The target is a MarR family transcriptional regulator from Mammaliicoccus: MENIIHYELLKKDIFNNIFDETQLKRMDILTLYHLAEMNEDEVYVRKLRKLMFDPSSSELTGALKTLENLNYFKKVRDPLDERSVILKNIDYEAINSTLCICKNITVDHLDRFDSDEEKTVL

The starting binder is a nanobody: EVQLLESGGGEVQPGGSLRLSCAASGFTIDGSWISWYRQAPGKQREWVSVIVGKRIIRYAESVKGRFTISRDNAKNTLYLQMSSLRAEDTAVYYCVRWEYDSDDDSYDQDAYWGQGTLVTVKP

In silico complex, binder last:
Amino acid sequence: MENIIHYELLKKDIFNNIFDETQLKRMDILTLYHLAEMNEDEVYVRKLRKLMFDPSSSELTGALKTLENLNYFKKVRDPLDERSVILKNIDYEAINSTLCICKNITVDHLDRFDSDEEKTVL
Amino acid sequence: EVQLLESGGGEVQPGGSLRLSCAASGFTIDGSWISWYRQAPGKQREWVSVIVGKRIIRYAESVKGRFTISRDNAKNTLYLQMSSLRAEDTAVYYCVRWEYDSDDDSYDQDAYWGQGTLVTVKP
Repeated sequence: MENIIHYELLKKDIFNNIFDETQLKRMDILTLYHLAEMNEDEVYVRKLRKLMFDPSSSELTGALKTLENLNYFKKVRDPLDERSVILKNIDYEAINSTLCICKNITVDHLDRFDSDEEKTVL
Repeated sequence: EVQLLESGGGEVQPGGSLRLSCAASGFTIDGSWISWYRQAPGKQREWVSVIVGKRIIRYAESVKGRFTISRDNAKNTLYLQMSSLRAEDTAVYYCVRWEYDSDDDSYDQDAYWGQGTLVTVKP
């Protein structure tokens, strides 16, 4: 039980640190991760949702808006089915570079935590 | 009272250089999400470059290698160094601050646009 609570607090602290350094929220990062794993030329949002284990609609919609405004991809409606949203022009080089930055921030944060045994992690 | 004031536009020959500035007030530029956009006559606005947070810098493919985005935190100012300018770069250039709603659970964003500065690359 105590390890689970520690994990939850550490997770929040890690994502807060990433946000302070990059302005990317947890859902933004998860979306980029899953897109990189799919590595497809065009991605239906419904397929992405399933692979992400059906995240909150409002959070995913917001993440897609953020990531489109940062030009990682373009959202378009399927001309044959206007209920369907497709991600096109997906910039996997930029996605992987951003994920690497987030990884390095996380690693640097955890190393500081281990080194600063007397400091409280916030 | 977020304000963005662009300057540094003007006329330049092809292959020339200009540095655009965007003086920011009402917020701290360090760690913010600030972009450059441009709009040529008769065209839609297009994204040029962005700094998001402290570490992420991205460029549109059309300007990679020619434009450099940077900031001076002491002056609270964003810059766009443009070099190897071409006729296609003629546009009004805008700096834009993006900000999330204050609610941490919200992904709604507001955009704050400057008035723009004109760059003209002579034929």

The site is mostly helical. One stretch of the target, from Phe15 to Asp28, mixes hydrophobic and charged residues around a loop of Gln23, Leu24 and Lys25. Another presents Thr66, Asn69, Leu70 and Asn71, while Asp91 and Ile101 lie within reach of the binder's CDR2. Residues are numbered sequentially along each chain, without an antibody scheme. All structures and binding changes here are computed, and none has been checked by experiment. Each mutant is made from the working design, the best so far, which is initially the starting nanobody.

What happens with W33V/R58E/D104S? Predicted binding is reduced. The mutant cannot be placed reliably, so only the old contacts offer clues. Binder Trp33 rests on target Thr66, Asn69 and Leu70, and binder Arg58 forms a salt bridge with target Asp91. Valine would cover less surface and glutamate could repel Asp91, while binder Asp104 has little contact to lose.

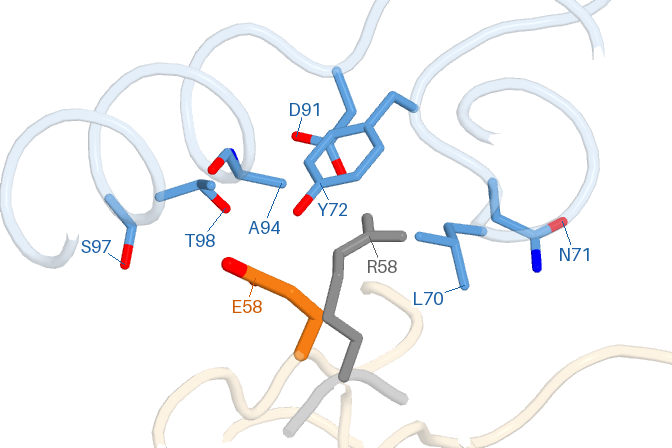
R58E is shown with the old side chain in gray, the new one in orange, and target residues including Leu70, Asn71 and Asp91 in blue. Each close-up shows one of several predicted models, with close polar atoms joined by dashes; the description keeps to bonds found in a majority of the models.

How does S32Q/W33M/I56V fare? It comes out far behind in the prediction, with no dependable model of the complex. Binder Ser32 only grazes the target, but the mutant gives up the Trp33 ring and shortens Ile56, which lies against target Thr22 and Leu24. Lost packing is a plausible cause, though no one mutation can be blamed.

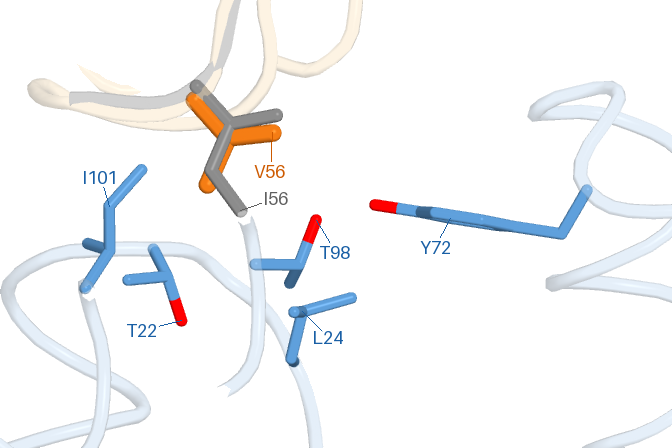
I56V is shown with target Thr22, Leu24 and Ile101.

What about K54Y/R55N/I56T, all in CDR2? This is a much poorer predicted binder, and its position on the target is uncertain. Asparagine cannot reproduce the salt bridge from binder Arg55 to target Glu21, and threonine puts a polar group where binder Ile56 meets target Leu24. Either could contribute.

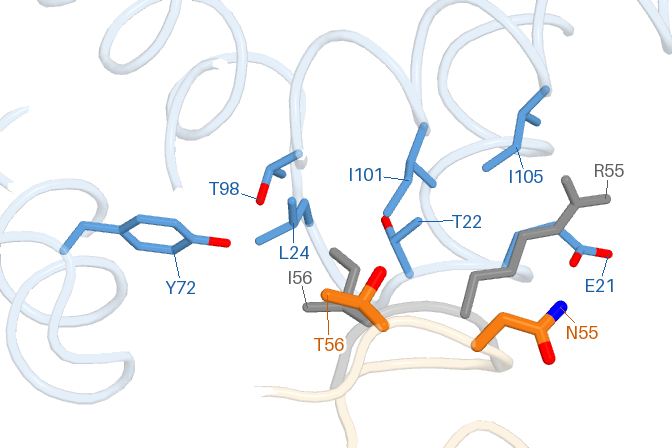
I56T and R55N are laid onto the earlier design's pose beside target Glu21, Thr22 and Ile101.

What does Q109E do alone? Predicted affinity decreases. Binder Gln109 hydrogen-bonds to target Thr66 and Asn69. Glutamate has nearly the same shape but is charged and cannot donate a hydrogen bond. Without a trustworthy structure, it is unclear why that matters in this design.

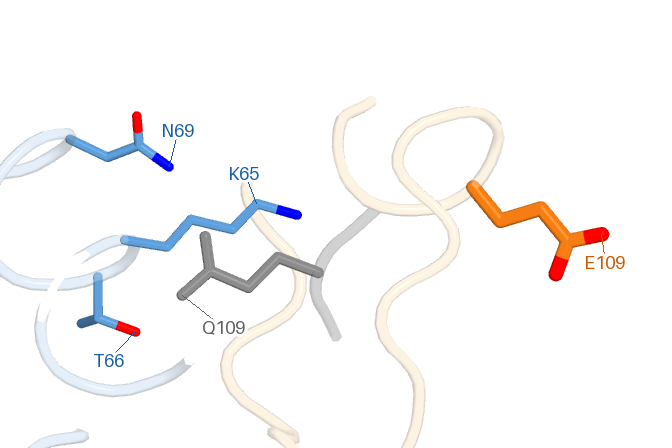
Q109E is laid onto the earlier design's pose near target Lys65, Thr66 and Asn69.

Does removing a hydroxyl with Y107F matter? The mutant comes out behind in the prediction. Binder Tyr107 lies against target Lys25, Glu59, Gly62 and Ala63. Tyrosine may suit these partly charged surroundings better, but its hydroxyl has no identified bonding partner and the mutant has no reliable pose, so the contacts leave the loss unexplained.

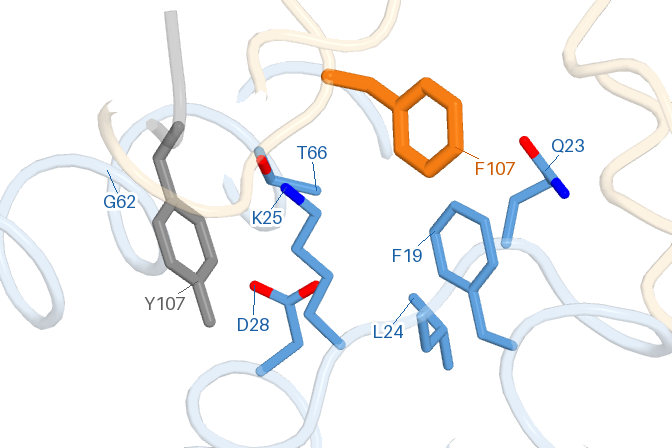
Y107F is laid onto the earlier design's pose near target Lys25, Asp28 and Gly62.

What follows from the two tyrosines of G31Y/R58Y? Predicted binding is greatly reduced, and no convincing complex emerges. The backbone of binder Gly31 bonds to target Gln23, an arrangement a bulky residue might disturb. Binder Arg58 bonds to the backbone of target Leu70 and Asn71 as well as pairing with Asp91, and tyrosine is unlikely to do all of that.

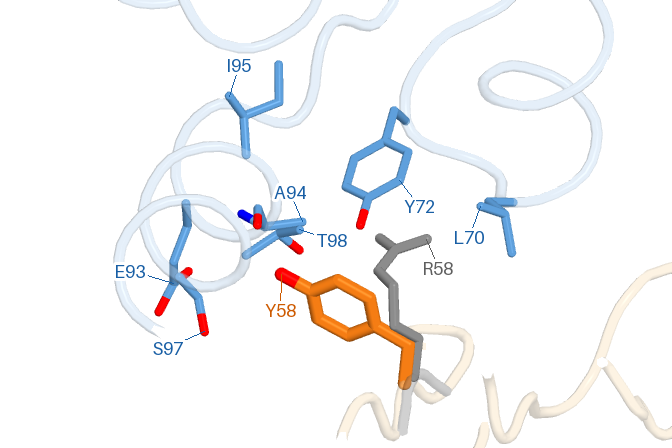
R58Y is shown with target Leu70, Tyr72 and Ala94.

How does Y100R, in CDR3, compare? Predicted binding is improved, and this becomes the working design. Like the tyrosine, binder Arg100 touches target Phe19 and Lys25 and hydrogen-bonds to Thr66. It adds a salt bridge to target Asp28 and a bond to the Gln23 backbone. These gains apparently outweigh having a positive charge close to Lys25.

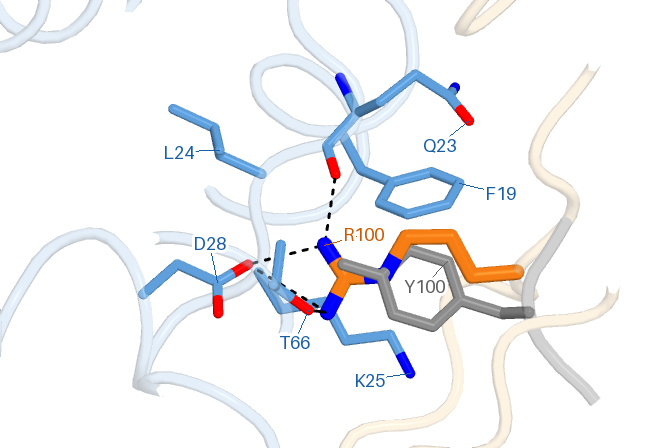
Y100R is shown with target Phe19, Gln23, Lys25, Asp28 and Thr66.

What is the effect of I56T/R100S? Predicted affinity decreases. Binder Ser100 only brushes target Phe19 and Gln23, and the Asp28 salt bridge is gone. Binder Thr56 loses the isoleucine's contact with target Thr22, and the bond from binder Gly31 to target Gln23 also disappears. Both shortened side chains may play a part.

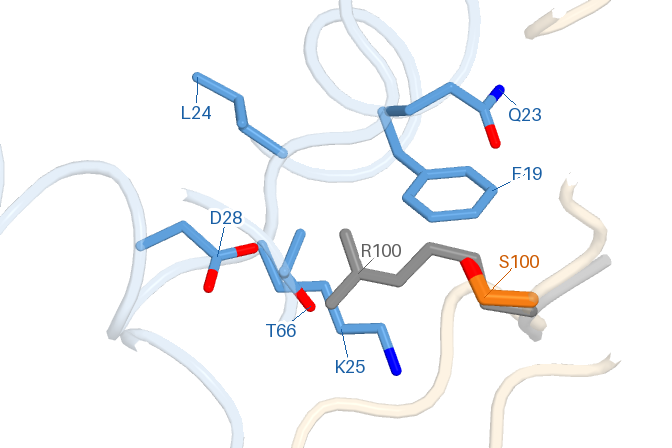
R100S is shown with target Phe19, Gln23 and Asp28.

Where does W98Y/S102R/D104E land? It comes out ahead in the prediction, and all three mutations join the working design. Binder Tyr98 keeps the tryptophan's contact with target Asn69. Binder Arg102 still touches target Phe19 and adds a salt bridge to Asp20. Binder Glu104 lies against target Arg26 and bonds to its backbone, where aspartate scarcely reaches. The longer side chains probably help, though neither is tested alone.

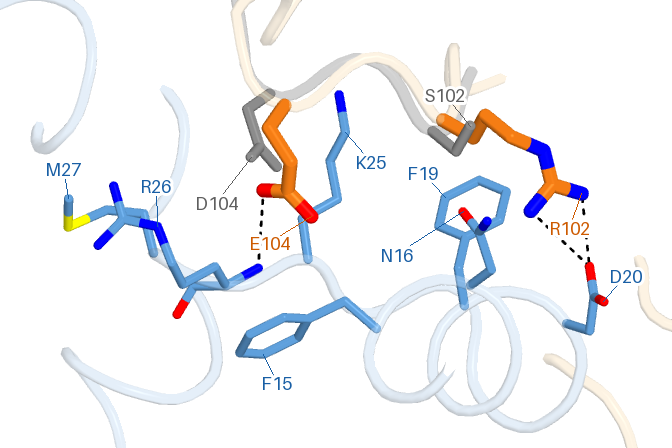
S102R and D104E are shown with target Phe19, Asp20 and Arg26.

What does W33T/S106Y do? Predicted binding is essentially unchanged, so the working design stays. Binder Thr33 trades the tryptophan's packing on target Thr66, Asn69 and Leu70 for hydrogen bonds to Gln23. Binder Tyr106 loses the serine's backbone bond to target Lys25, while binder Arg55 gains contacts with target Glu21 and Ile105. Gains and losses seem to cancel.

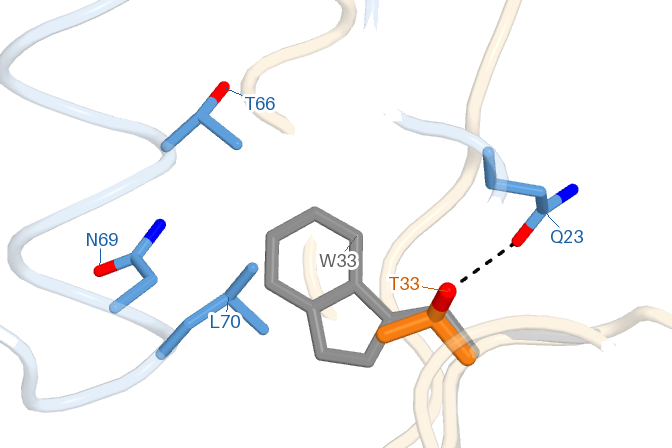
W33T is shown with target Gln23, Thr66, Asn69 and Leu70.

And I56M by itself? It comes out about level in the prediction and is not kept. Binder Met56 rests on target Thr22 just as isoleucine does, suggesting that a hydrophobic side chain of similar size can serve here whether or not it is branched.

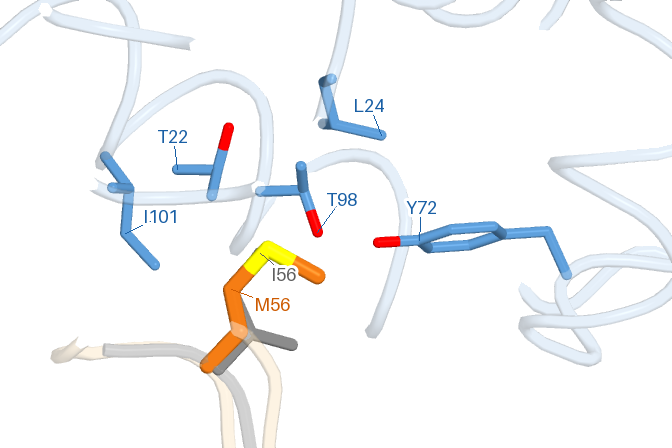
I56M is shown with target Thr22, Leu24 and Tyr72.

Does R55H change anything? Predicted affinity holds roughly steady, and arginine remains. Binder His55 replaces the salt bridge to target Glu21 with a hydrogen bond and packing, and still touches target Ile101. A full positive charge seems dispensable when both partners stay engaged.

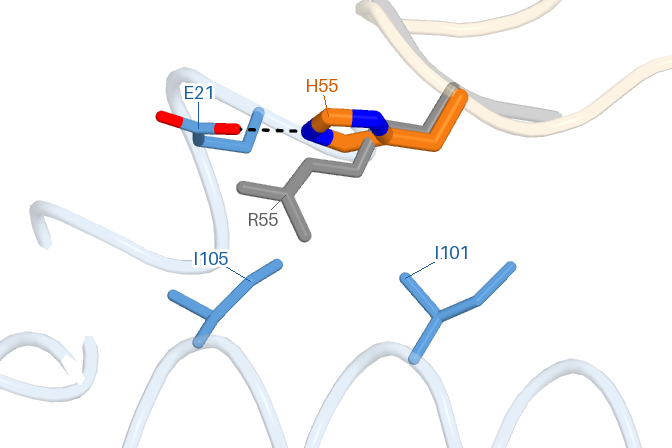
R55H is shown with target Glu21, Ile101 and Ile105.

How about R55G/R100T/Y107V? It is a poorer predicted binder. With no side chain, binder Gly55 all but loses target Glu21 and Ile101. Binder Thr100 contacts target Phe19 and Gln23 but gives up Lys25, Asp28 and Thr66. Binder Val107 picks up target Ser58 and a backbone bond to Lys65, apparently too little to compensate.

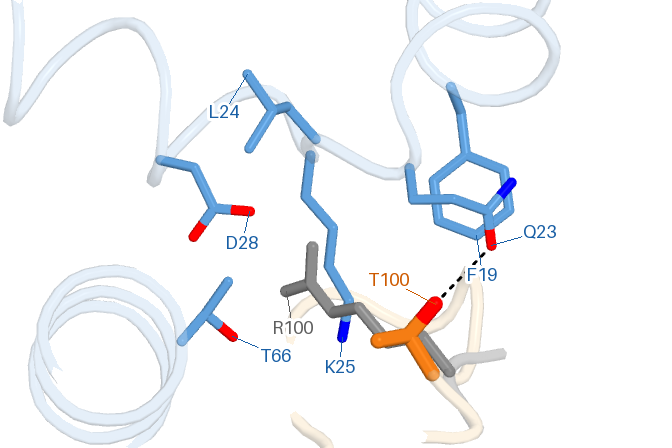
R100T is shown with target Phe19, Gln23, Asp28 and Thr66.

What comes of K54Y/R100N/E104W? Predicted binding is about the same, and the mutant is not carried forward. Binder Tyr54 preserves the backbone pairing with target Glu21. Binder Asn100 loses the Asp28 salt bridge but hydrogen-bonds to target Gln23 and Lys25, with no like charge to repel the lysine. Binder Trp104 exchanges the bond to target Arg26 for added packing on Phe15. Together these may offset the missing arginine.

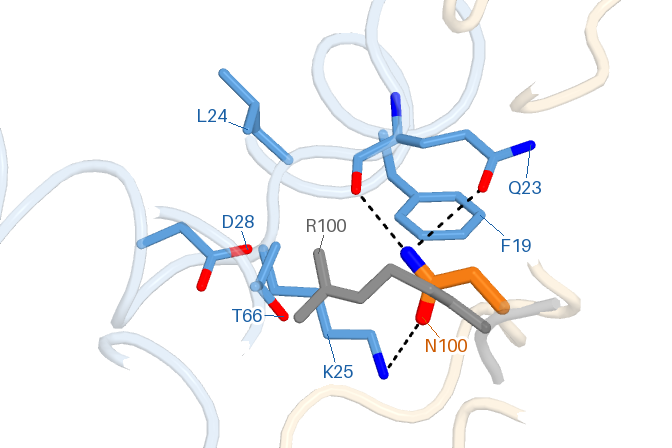
R100N is shown with target Gln23, Lys25 and Asp28.

How do the two aspartates of S32D/I56D fare? Predicted affinity decreases sharply. Binder Asp32 finds no lasting partner, and binder Asp56 leaves target Thr22. Backbone bonds from binder Gly31 to target Gln23 and from binder Lys54 to target Glu21 vanish too. Putting charge at a hydrophobic contact may unsettle the neighboring loops, although Asp32 could share the blame.

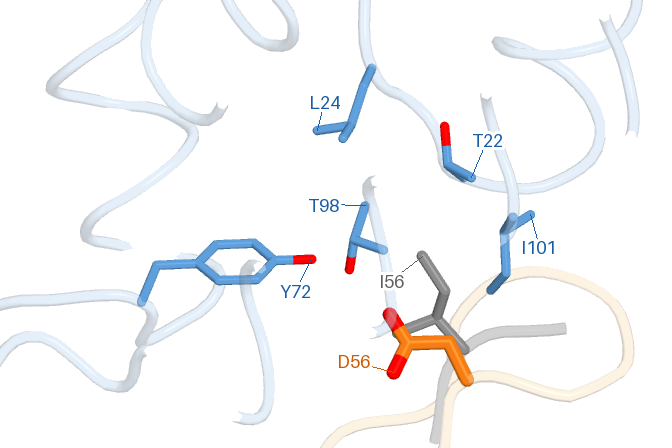
I56D is shown with target Thr22, Tyr72 and Thr98.

What is the result of Y98T/E104W/Q109Y? The mutant falls behind in the prediction. Binder Thr98 no longer reaches target Asn69, and binder Tyr109 leans on target Lys65 instead of bonding to Thr66. Binder Trp104 spreads across target Lys12, Phe15 and Arg26, but this seemingly does not make up for the contacts lost.

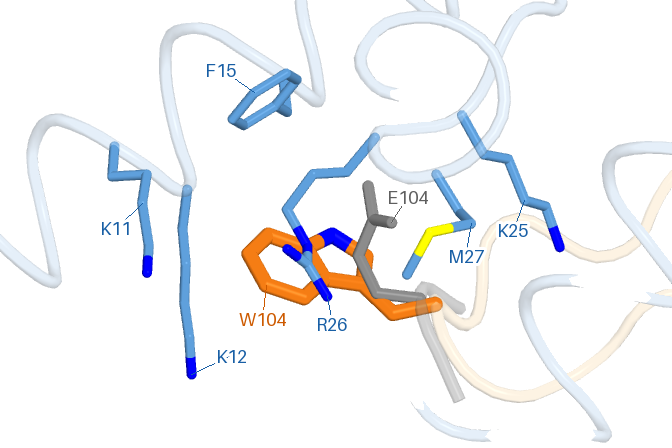
E104W is shown with target Lys12, Phe15 and Arg26.

What happens with V52A/Q109E? This is a better predicted binder and becomes the working design. Binder Glu109 packs against target Thr66 and bonds to both Thr66 and Asn69, whereas glutamine in this background bonds only to Thr66. Binder Ala52 keeps target Gln23 but lets go of Leu70, and binder Lys54 and Arg55 gain backbone bonds to target Asp20 and Glu21, respectively. The smaller alanine may let CDR2 settle closer. Because Q109E alone reduces predicted binding in the starting nanobody, either its effect depends on its surroundings or V52A outweighs it.

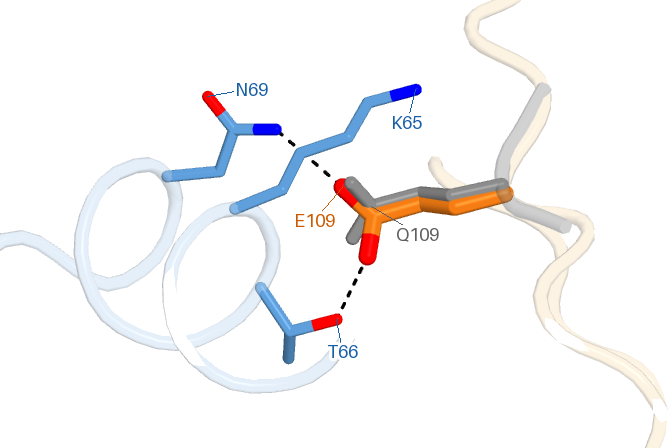
Q109E is shown with target Lys65, Thr66 and Asn69.

The best design overall carries V52A/W98Y/Y100R/S102R/D104E/Q109E. It is a far better predicted binder than the start, with a confidently modelled interface.

Its sequence is: EVQLLESGGGEVQPGGSLRLSCAASGFTIDGSWISWYRQAPGKQREWVSVIAGKRIIRYAESVKGRFTISRDNAKNTLYLQMSSLRAEDTAVYYCVRYERDRDEDSYDEDAYWGQGTLVTVKP

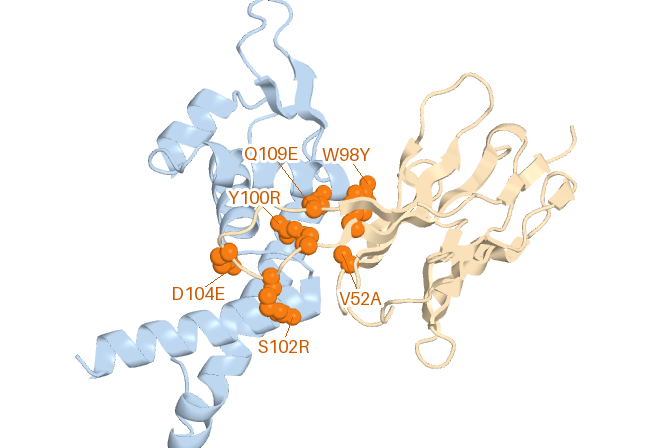
The whole final complex is shown with the target in pale blue, the binder in pale orange, and side chains that differ from the start as orange spheres.

The predictions favor a CDR3 whose long polar side chains reach the target's charged stretch. Binder Arg100, paired with target Asp28, has the clearest support, as the only improvement made alone. Mutants with serine or threonine there fall behind, though one with asparagine holds level. Binder Arg102 at target Asp20, Glu104 at target Arg26 and the aromatic Tyr98 at target Asn69 are favored as a group. Binder position 109 appears to suit a side chain that hydrogen-bonds to target Thr66 and Asn69, with glutamate favored only alongside Ala52 and the other CDR3 mutations.

In CDR2, the predictions favor backbone pairing with target Asp20 and Glu21, possibly helped by a small residue at binder position 52. They also favor arginine or histidine at 55, isoleucine or methionine at 56, and keeping Arg58 opposite target Asp91. In CDR1, Gly31 and Trp33 are the safer choices, although a mutant with Thr33 holds level. The changes to avoid are shortening or charging binder position 56, replacing Arg58, stripping the side chain from 55, and swapping Tyr107 for phenylalanine. All but the last of these cautions rest on combined mutations, so the share of each in the predicted loss remains uncertain.